Q: The target is aminoglycoside-2''-adenylyltransferase from Sphingomonas: MAPLAATLDVVAEALRDARAPWWVIGSAAAWLHGAATTVDDVDVLLGGDDARAMIAGWTGRVTLGAAGERFRSSPIARLSGAALPIEVMTGLHVRVADGWRAVAPATRTPVGRVYVPERGELIAILTLFGRQKDRHRVELLRAGPG

The starting design is a 75-residue minibinder: SLAELAENFKIITVVVDKALGKGVAGEIMRRKAEAIERNDPDGFEAALEELVRKYPLPDDIIRNLRQLLRELRAQ

Structure prediction before any mutation:
């Protein structure tokens, strides 16, 4: 009955008819791989058609985030009403030394009803993000499952 | 790129539809699609100012439309 498990179930239900691959990423993905990290929201990366359908069908409140200096995406849509907030992203890019790098996972592994990048790819993605919290999660993931 | 801006606009439009209804969303879609496709930031800004006067747009929507304008001008 953890808030994360309830929120992941809501995401899976909302995307059961998704037309393209989708992923839970970020802290929730790290937690699903066994990292002992806190999870304050669920970040979902998906295609534009599926994102628009999920937003259109969402019964709770939807707000839009602002673009940041480190990340560029379609507007992050924040869906409220589940046990944790859900953040929906399409076309995510992260700033790197020589421009912008697309975050486009090539791997996908199921954990329960959701999909995450495989552990190695998730480590690479979090390393690209490069924030202190992302580096901490990389340390937890490299320490092994558990 | 203009394709990424067009996709961002579509997401914003769905959120407007939910918040303010299909009529407002449709008007925004019609006015902005041509501006983005033609890379016309002045036309986009004029339409945005009119819409802000005409409708009670939430601040998060206005902020994101203005961010789109900034990105269009940087093209």
């Amino acid at each position: 009955m953890a808030p994360l498990a309830a929120t992941l179930d809501v995401v899976a239900e909302a995307l059961r008819d998704a037309r393209a691959p989708w992923w839970v990423i970020g802290s929730a993905a790290a937690w699903l791989h066994g990292a002992a990290t806190t999870v304050d929201d669920v970040d979902v990366l998906l295609g534009g058609d599926d994102a628009r359908a999920m937003i259109a069908g969402w019964t709770g409140r939807v707000t839009l985030g602002a673009a940041g200096e480190r990340f560029r995406s379609s507007p992050i849509a924040r869906l409220s009403g589940a046990a944790l907030p859900i953040e929906v992203m399409t076309g995510l890019h992260v700033r790197v030394a020589d421009g912008w790098r697309a975050v486009a996972p090539a791997t996908r592994t199921p954990v329960g009803r959701v999909y995450v990048p495989e552990r190695g790819e998730l480590i690479a993605i979090l390393t690209l993000f490069g924030r202190q919290k992302d580096r901490h999660r990389v340390e937890l993931l490299r320490a092994g499952p558990g | 790129s203009l394709a990424e801006l067009a996709e961002n606009f579509k997401i914003i439009t769905v959120v407007v539809d939910k918040a303010l209804g299909k009529g407002v969303a449709g008007e925004i879609m019609r006015r902005k699609a041509e501006a983005i496709e033609r890379n016309d930031p002045d036309g986009f800004e004029a339409a945005l100012e009119e819409l802000v006067r005409k409708y009670p747009l939430p601040d998060d929507i206005i902020r994101n439309l203005r961010q789109l304008l900034r990105e269009l001008r940087a093209q």

Where do they meet?

A: The binder's first and fourth helices cover a target helix bearing Arg52, Ile55 and Ala56, a strand bearing Val62 to Leu64, and a loop around Ser74 and Pro75. All structures and binding changes here are computed, not measured.

Q: Binder Lys18 hydrogen-bonds to the target's backbone at Ile55, Ala56 and Trp58. Does lysine 18 to arginine weaken the hold?

A: Yes, the predicted hold is far weaker. No reliable pose emerges, leaving the cause unclear.

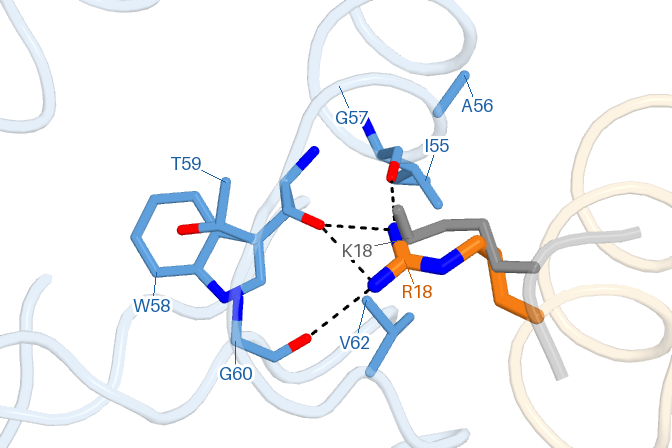
Lysine 18 to arginine near target Ile55 and Trp58, with the old side chain gray, the new orange and target residues blue. These views use one predicted model apiece and draw its polar contacts as dashes; only those that persist from model to model count as bonds in the text.

Q: Binder Asp60 rests against target Thr63 and Leu64, hydrogen-bonding to the latter's backbone. True or false: aspartate 60 to methionine binds less well.

A: True, far less well in the prediction. The pose is uncertain, but methionine's side chain cannot replace that hydrogen bond.

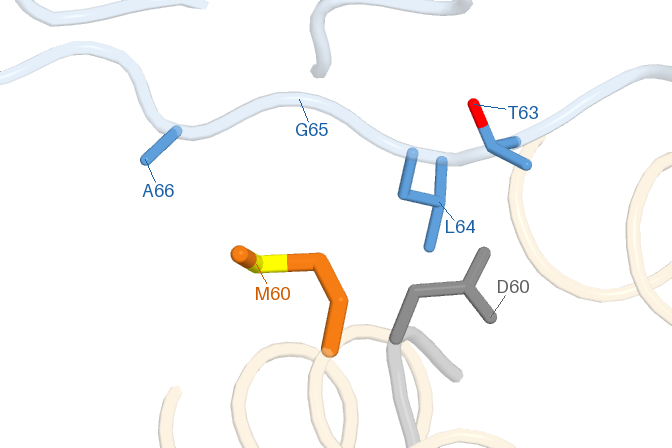
Aspartate 60 to methionine near target Thr63 and Leu64.

Q: Binder Asn8 hydrogen-bonds to target Ser74 and touches Pro75. Is binding better with asparagine 8 to leucine?

A: No, it is predicted to be far worse, with no dependable placement. This loop may prefer a polar neighbor.

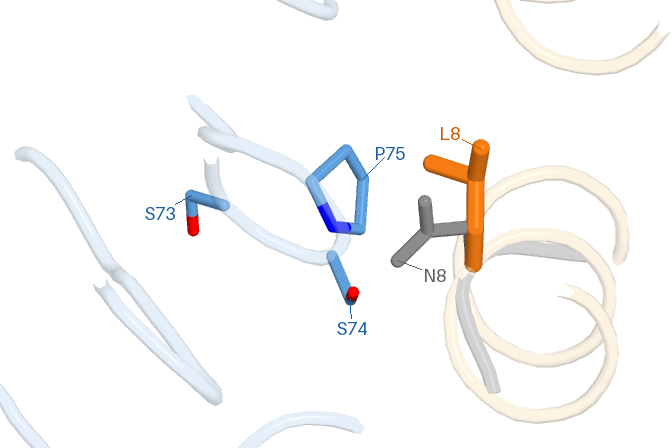
Asparagine 8 to leucine near target Ser74 and Pro75.

Q: Binder Glu4 grazes target His93, Lys10 lies against target Arg52, and Val15 meets target Val62 and Leu64. Do glutamate 4 to arginine, lysine 10 to arginine and valine 15 to threonine loosen the grip?

A: Yes, the modelled grip is far looser and the pose unsettled. Threonine's hydroxyl may suit that greasy patch poorly, but no substitution is isolated.

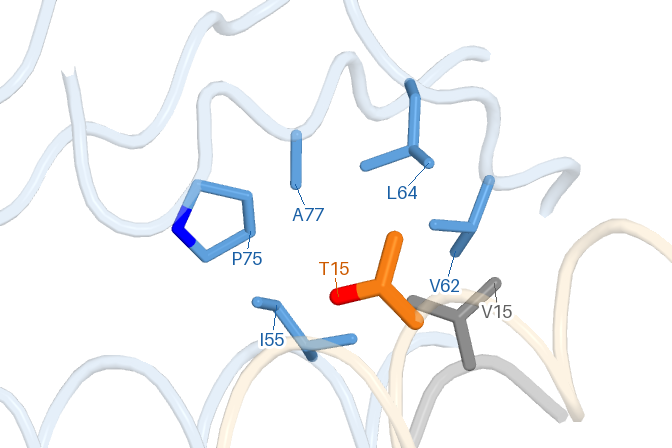
Valine 15 to threonine near target Val62 and Leu64.

Q: Binder Glu27, in the second helix, has no steady target contact. True or false: glutamate 27 to proline impairs binding.

A: False; predicted binding is far better, and this becomes the running best. Proline makes no steady contact either, and binder Asn8 and Ile12 lose touch with target Pro75. Contacts don't explain the gain; proline may stiffen the start of its helix.

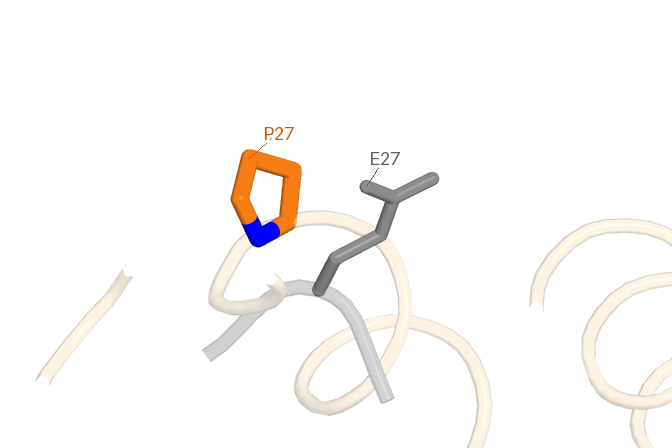
Glutamate 27 to proline, with no target residue close enough to draw.

Q: Binder Glu7 forms a salt bridge with target Arg52, which binder Ile11 and Val14 also touch. Do glutamate 7 to arginine, isoleucine 11 to valine and valine 14 to lysine improve binding?

A: No, it is computed to be far worse, without a credible pose. Added positive charges could repel Arg52, though the effects cannot be separated.

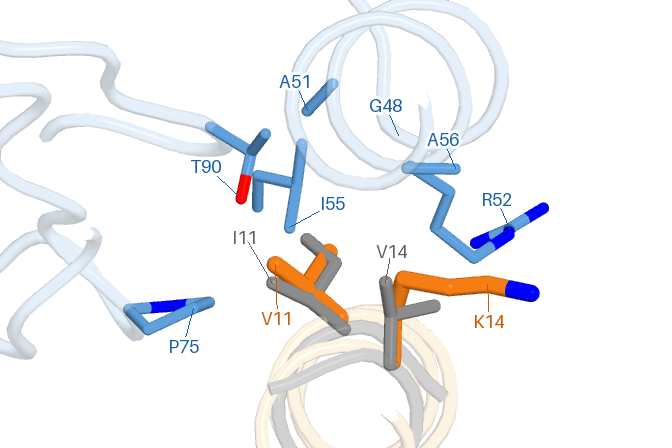
Isoleucine 11 to valine and valine 14 to lysine near target Arg52, Ile55 and Ala56.

Q: With Pro27 present, binder Lys18 still bonds to the target's backbone. Does lysine 18 to arginine now reduce the hold?

A: No, the predicted hold is about the same, and lysine stays. Arginine bonds to the target backbone at Ile55, Trp58 and Gly60, apparently an even trade. The same substitution can fare differently in another background.

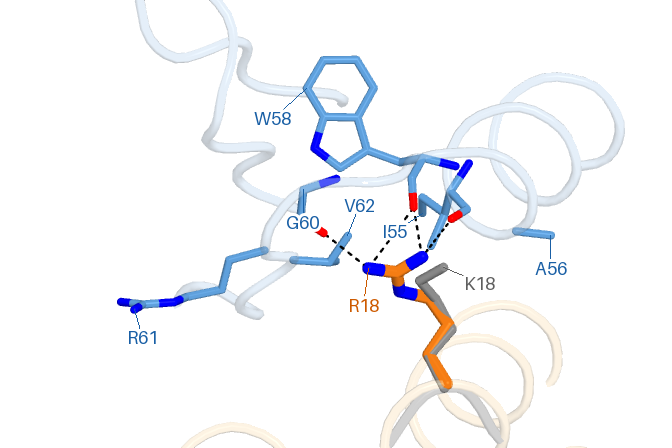
Lysine 18 to arginine near target Ile55, Trp58 and Gly60.

Q: Binder Asn8 still hydrogen-bonds to target Ser74. True or false: asparagine 8 to tryptophan falls below the running best.

A: True, far below in predicted binding. The ring lies along target Ser73 to Pro75 and the pose shifts. Binder Glu4 gains a salt bridge with target Arg72, but binder Asp60 loses its backbone bond and Ile11 leaves target Thr90. The bulk probably displaces the binder.

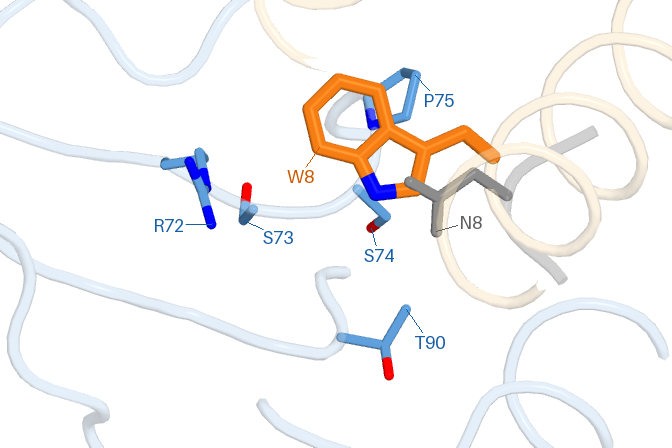
Asparagine 8 to tryptophan near target Ser73, Ser74 and Pro75.

Q: Binder Phe9 and Lys32 lack steady target contacts, while Lys18 bonds to the target's backbone. Is binding better with phenylalanine 9 to leucine, lysine 18 to arginine and lysine 32 to leucine?

A: Yes, predicted binding improves, and all three join the running best. Arginine again reaches target Gly60 and Val62, while neither leucine makes steady contact. Arginine alone changed little, so the leucines or the combination may help, perhaps through the binder's fold.

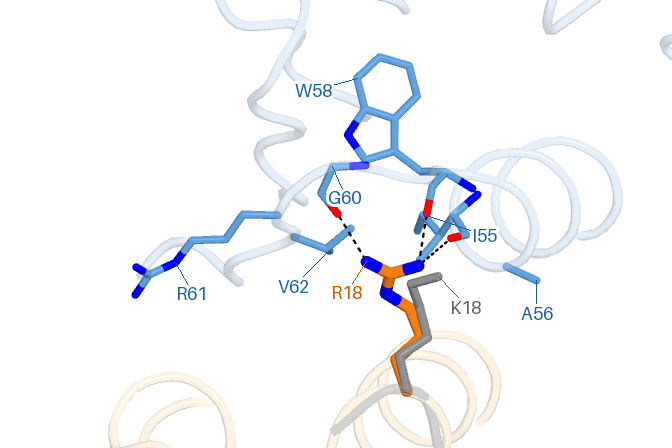
Lysine 18 to arginine near target Ile55, Gly60 and Val62.

Q: Binder Glu7 pairs with target Arg52, Asn8 touches target Ser74 and Pro75, and Ile11 sits among target Arg52, Pro75 and Thr90. Do glutamate 7 to leucine, asparagine 8 to lysine and isoleucine 11 to threonine weaken the hold?

A: Yes, the modelled hold weakens. Threonine hydrogen-bonds to Arg52, but the salt bridge and Thr90 contact disappear, and lysine approaches the target's positive Arg72. Any of these could contribute.

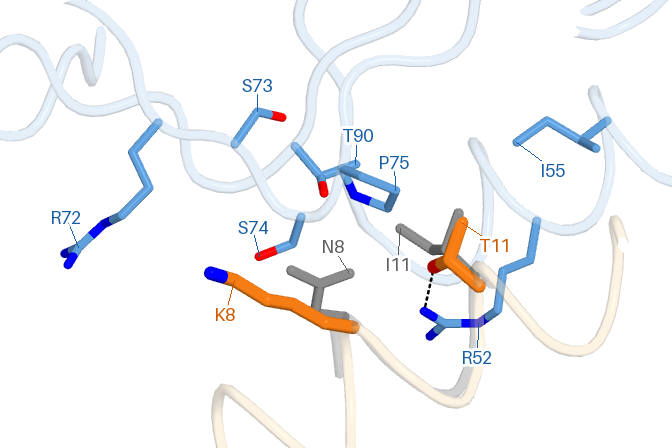
Isoleucine 11 to threonine and asparagine 8 to lysine near target Arg52, Arg72 and Pro75.

Q: Binder Glu7 keeps its salt bridge, Asp60 its backbone bond, and Glu71 brushes target Arg72. True or false: glutamate 7 to leucine, aspartate 60 to lysine and glutamate 71 to isoleucine impair binding.

A: True, predicted binding falls sharply and no trustworthy pose remains. Losing both the bridge and the bond is a plausible cause.

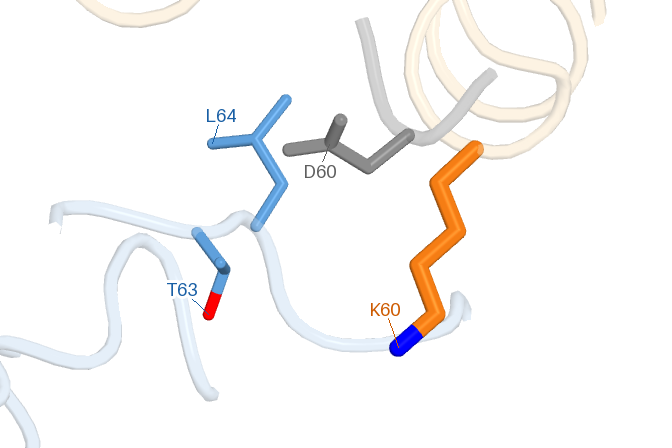
Aspartate 60 to lysine near target Thr63 and Leu64.

Q: Binder Asn8 rests on target Ser74 and Pro75. Does asparagine 8 to glutamine bind better?

A: No, about the same in the prediction, so asparagine stays. Glutamine touches only Ser74; keeping a neutral amide may be enough.

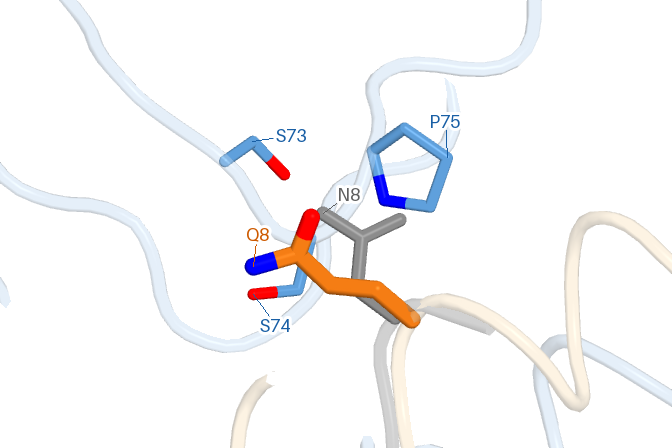
Asparagine 8 to glutamine near target Ser74 and Pro75.

Q: Binder Asp60 bonds to target Leu64's backbone and touches Thr63. Does aspartate 60 to glutamate reduce the hold?

A: Yes, the expected hold is weaker. Glutamate touches only Leu64, and both it and binder Arg63 lack the former backbone bonds there, although binder Asn8 regains its bond to target Ser74. The charge is unchanged, so length probably matters.

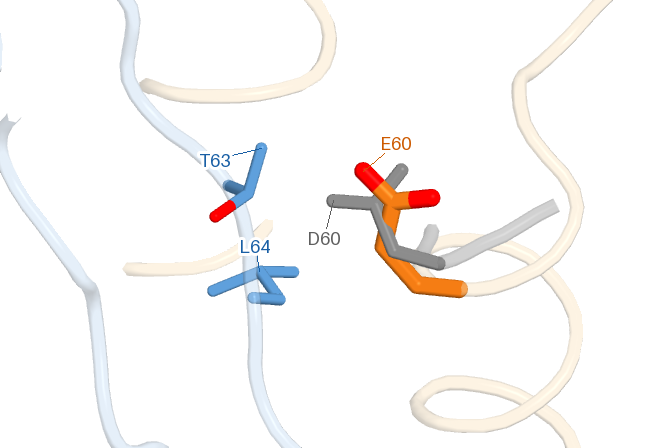
Aspartate 60 to glutamate near target Thr63 and Leu64.

Q: Binder Glu4 skims target Ser74 and His93, Asn8 meets target Ser74 and Pro75, and Glu71 skims target Arg72. True or false: glutamate 4 to arginine, asparagine 8 to leucine and glutamate 71 to phenylalanine worsen binding.

A: True, by a large predicted margin. Arginine bonds to target Gly91's backbone, leucine keeps the loop contacts, and phenylalanine leans on Arg72. Contacts don't explain the loss, though leucine also fared badly alone in the starting design.

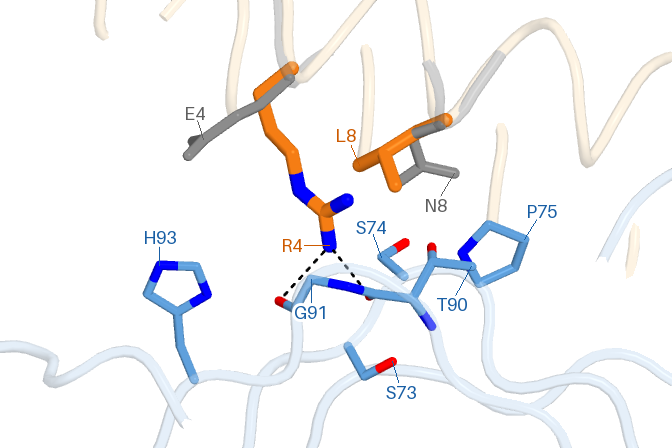
Asparagine 8 to leucine and glutamate 4 to arginine near target Ser74, Pro75 and Gly91.

Q: Binder Ile11 nestles among target Arg52, Pro75 and Thr90. Is binding better with isoleucine 11 to asparagine?

A: No, it is predicted to be worse, despite new hydrogen bonds to target Arg52, Thr90 and Ser74's backbone. These probably fail to repay the cost of shedding water and losing hydrophobic packing.

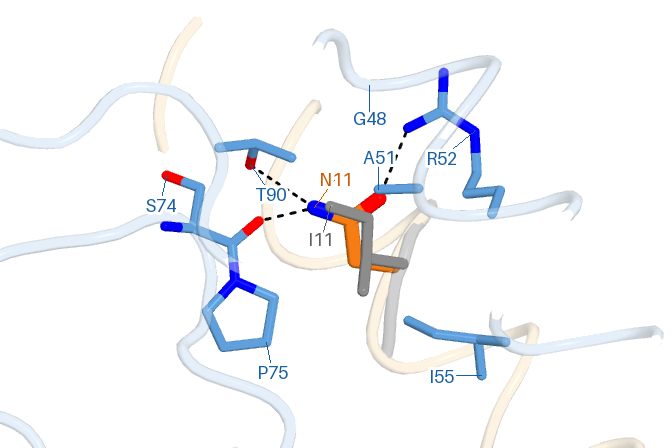
Isoleucine 11 to asparagine near target Arg52, Ser74 and Thr90.

Q: Binder Asn8 meets the target's Ser74 loop, Ile12 touches target Leu64, and Glu71 grazes target Arg72. Do asparagine 8 to arginine, isoleucine 12 to valine and glutamate 71 to lysine loosen the grip?

A: Yes, the computed grip loosens. Arginine and valine keep the same partners, while lysine has none. Extra positive charge or valine's smaller size could be responsible.

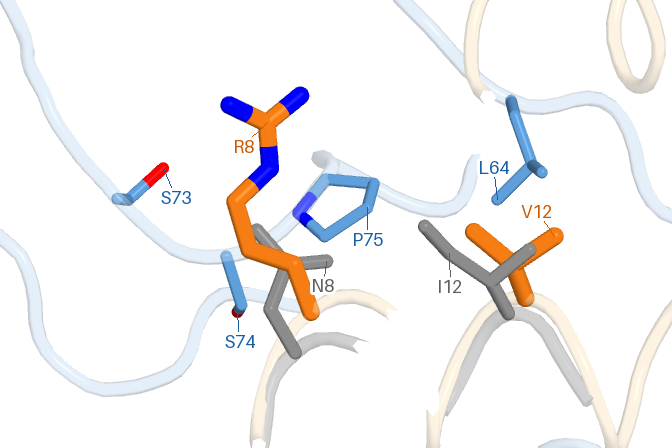
Asparagine 8 to arginine and isoleucine 12 to valine near target Leu64, Ser74 and Pro75.

Q: Binder Arg63 bonds to target Leu64's backbone and touches Ala66. True or false: arginine 63 to leucine binds less well.

A: False; predicted binding is about equal, and arginine stays. Leucine makes no steady contact, suggesting that those interactions add little.

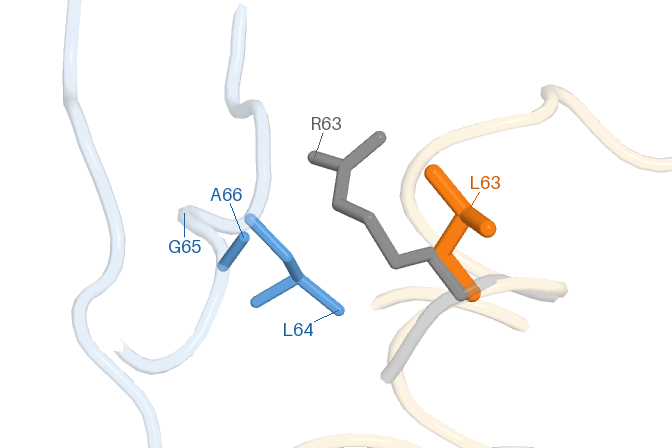
Arginine 63 to leucine near target Leu64 and Ala66.

Q: Binder Lys10 lies against target Arg52, which shares its charge. Does lysine 10 to tryptophan improve binding?

A: No, predicted binding worsens. Tryptophan touches Arg52 without that repulsion, but binder Glu7 now sits near the target's negative Asp49. Lysine may have been offsetting those acids.

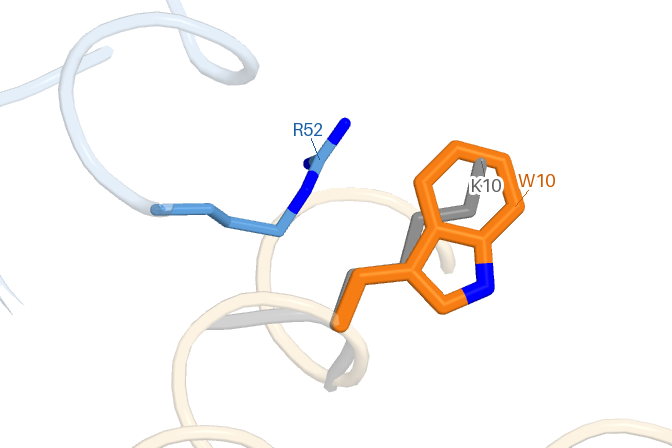
Lysine 10 to tryptophan beside target Arg52.

Q: Binder Arg18 bonds to the target backbone at Ile55, Trp58 and Gly60. Does arginine 18 to methionine reduce the hold?

A: Yes, the predicted hold drops. Methionine keeps the packing against target Ile55 and Val62 but loses the hydrogen bonds, suggesting that the charged tip matters.

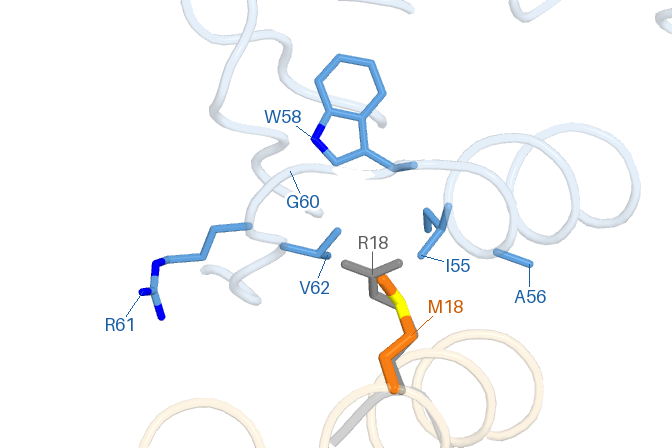
Arginine 18 to methionine near target Ile55, Gly60 and Val62.

Q: Which design is best overall?

A: The one carrying Leu9, Arg18, Pro27 and Leu32: SLAELAENLKIITVVVDRALGKGVAGPIMRRLAEAIERNDPDGFEAALEELVRKYPLPDDIIRNLRQLLRELRAQ

It is predicted to bind far better than the start, with a confidently modelled interface.

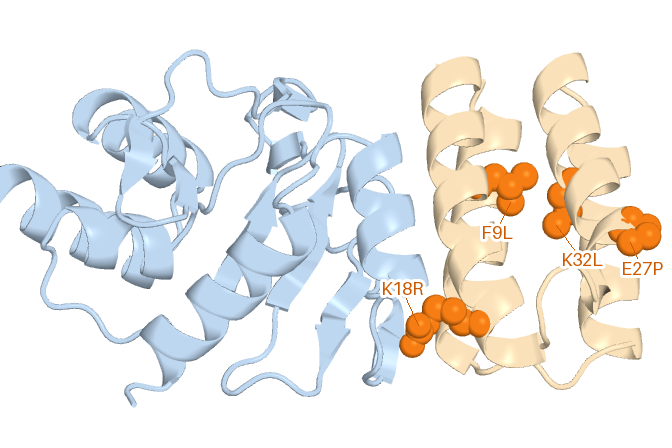
The final complex, target pale blue and binder pale orange, with side chains that differ from the start as orange spheres.

Q: What does this target want from a binder?

A: The predictions favor hydrophobic packing by binder Ile11 against target Arg52, Pro75 and Thr90, a short aspartate at binder position 60 for target Leu64's backbone, and a positive hydrogen-bond donor at binder position 18. Binder position 8 suits a neutral amide, while 63 is more forgiving. Binder Ile12, Val14 and Val15 cover the target's hydrophobic patch and Glu7 pairs with target Arg52, though none was changed alone.

Away from the interface, the predictions favor binder Pro27 and, alongside Arg18, the two leucines. On the binder, they disfavor leucine or tryptophan at 8, tryptophan at 10, a polar residue at 11, a longer side chain at 60 and methionine at 18.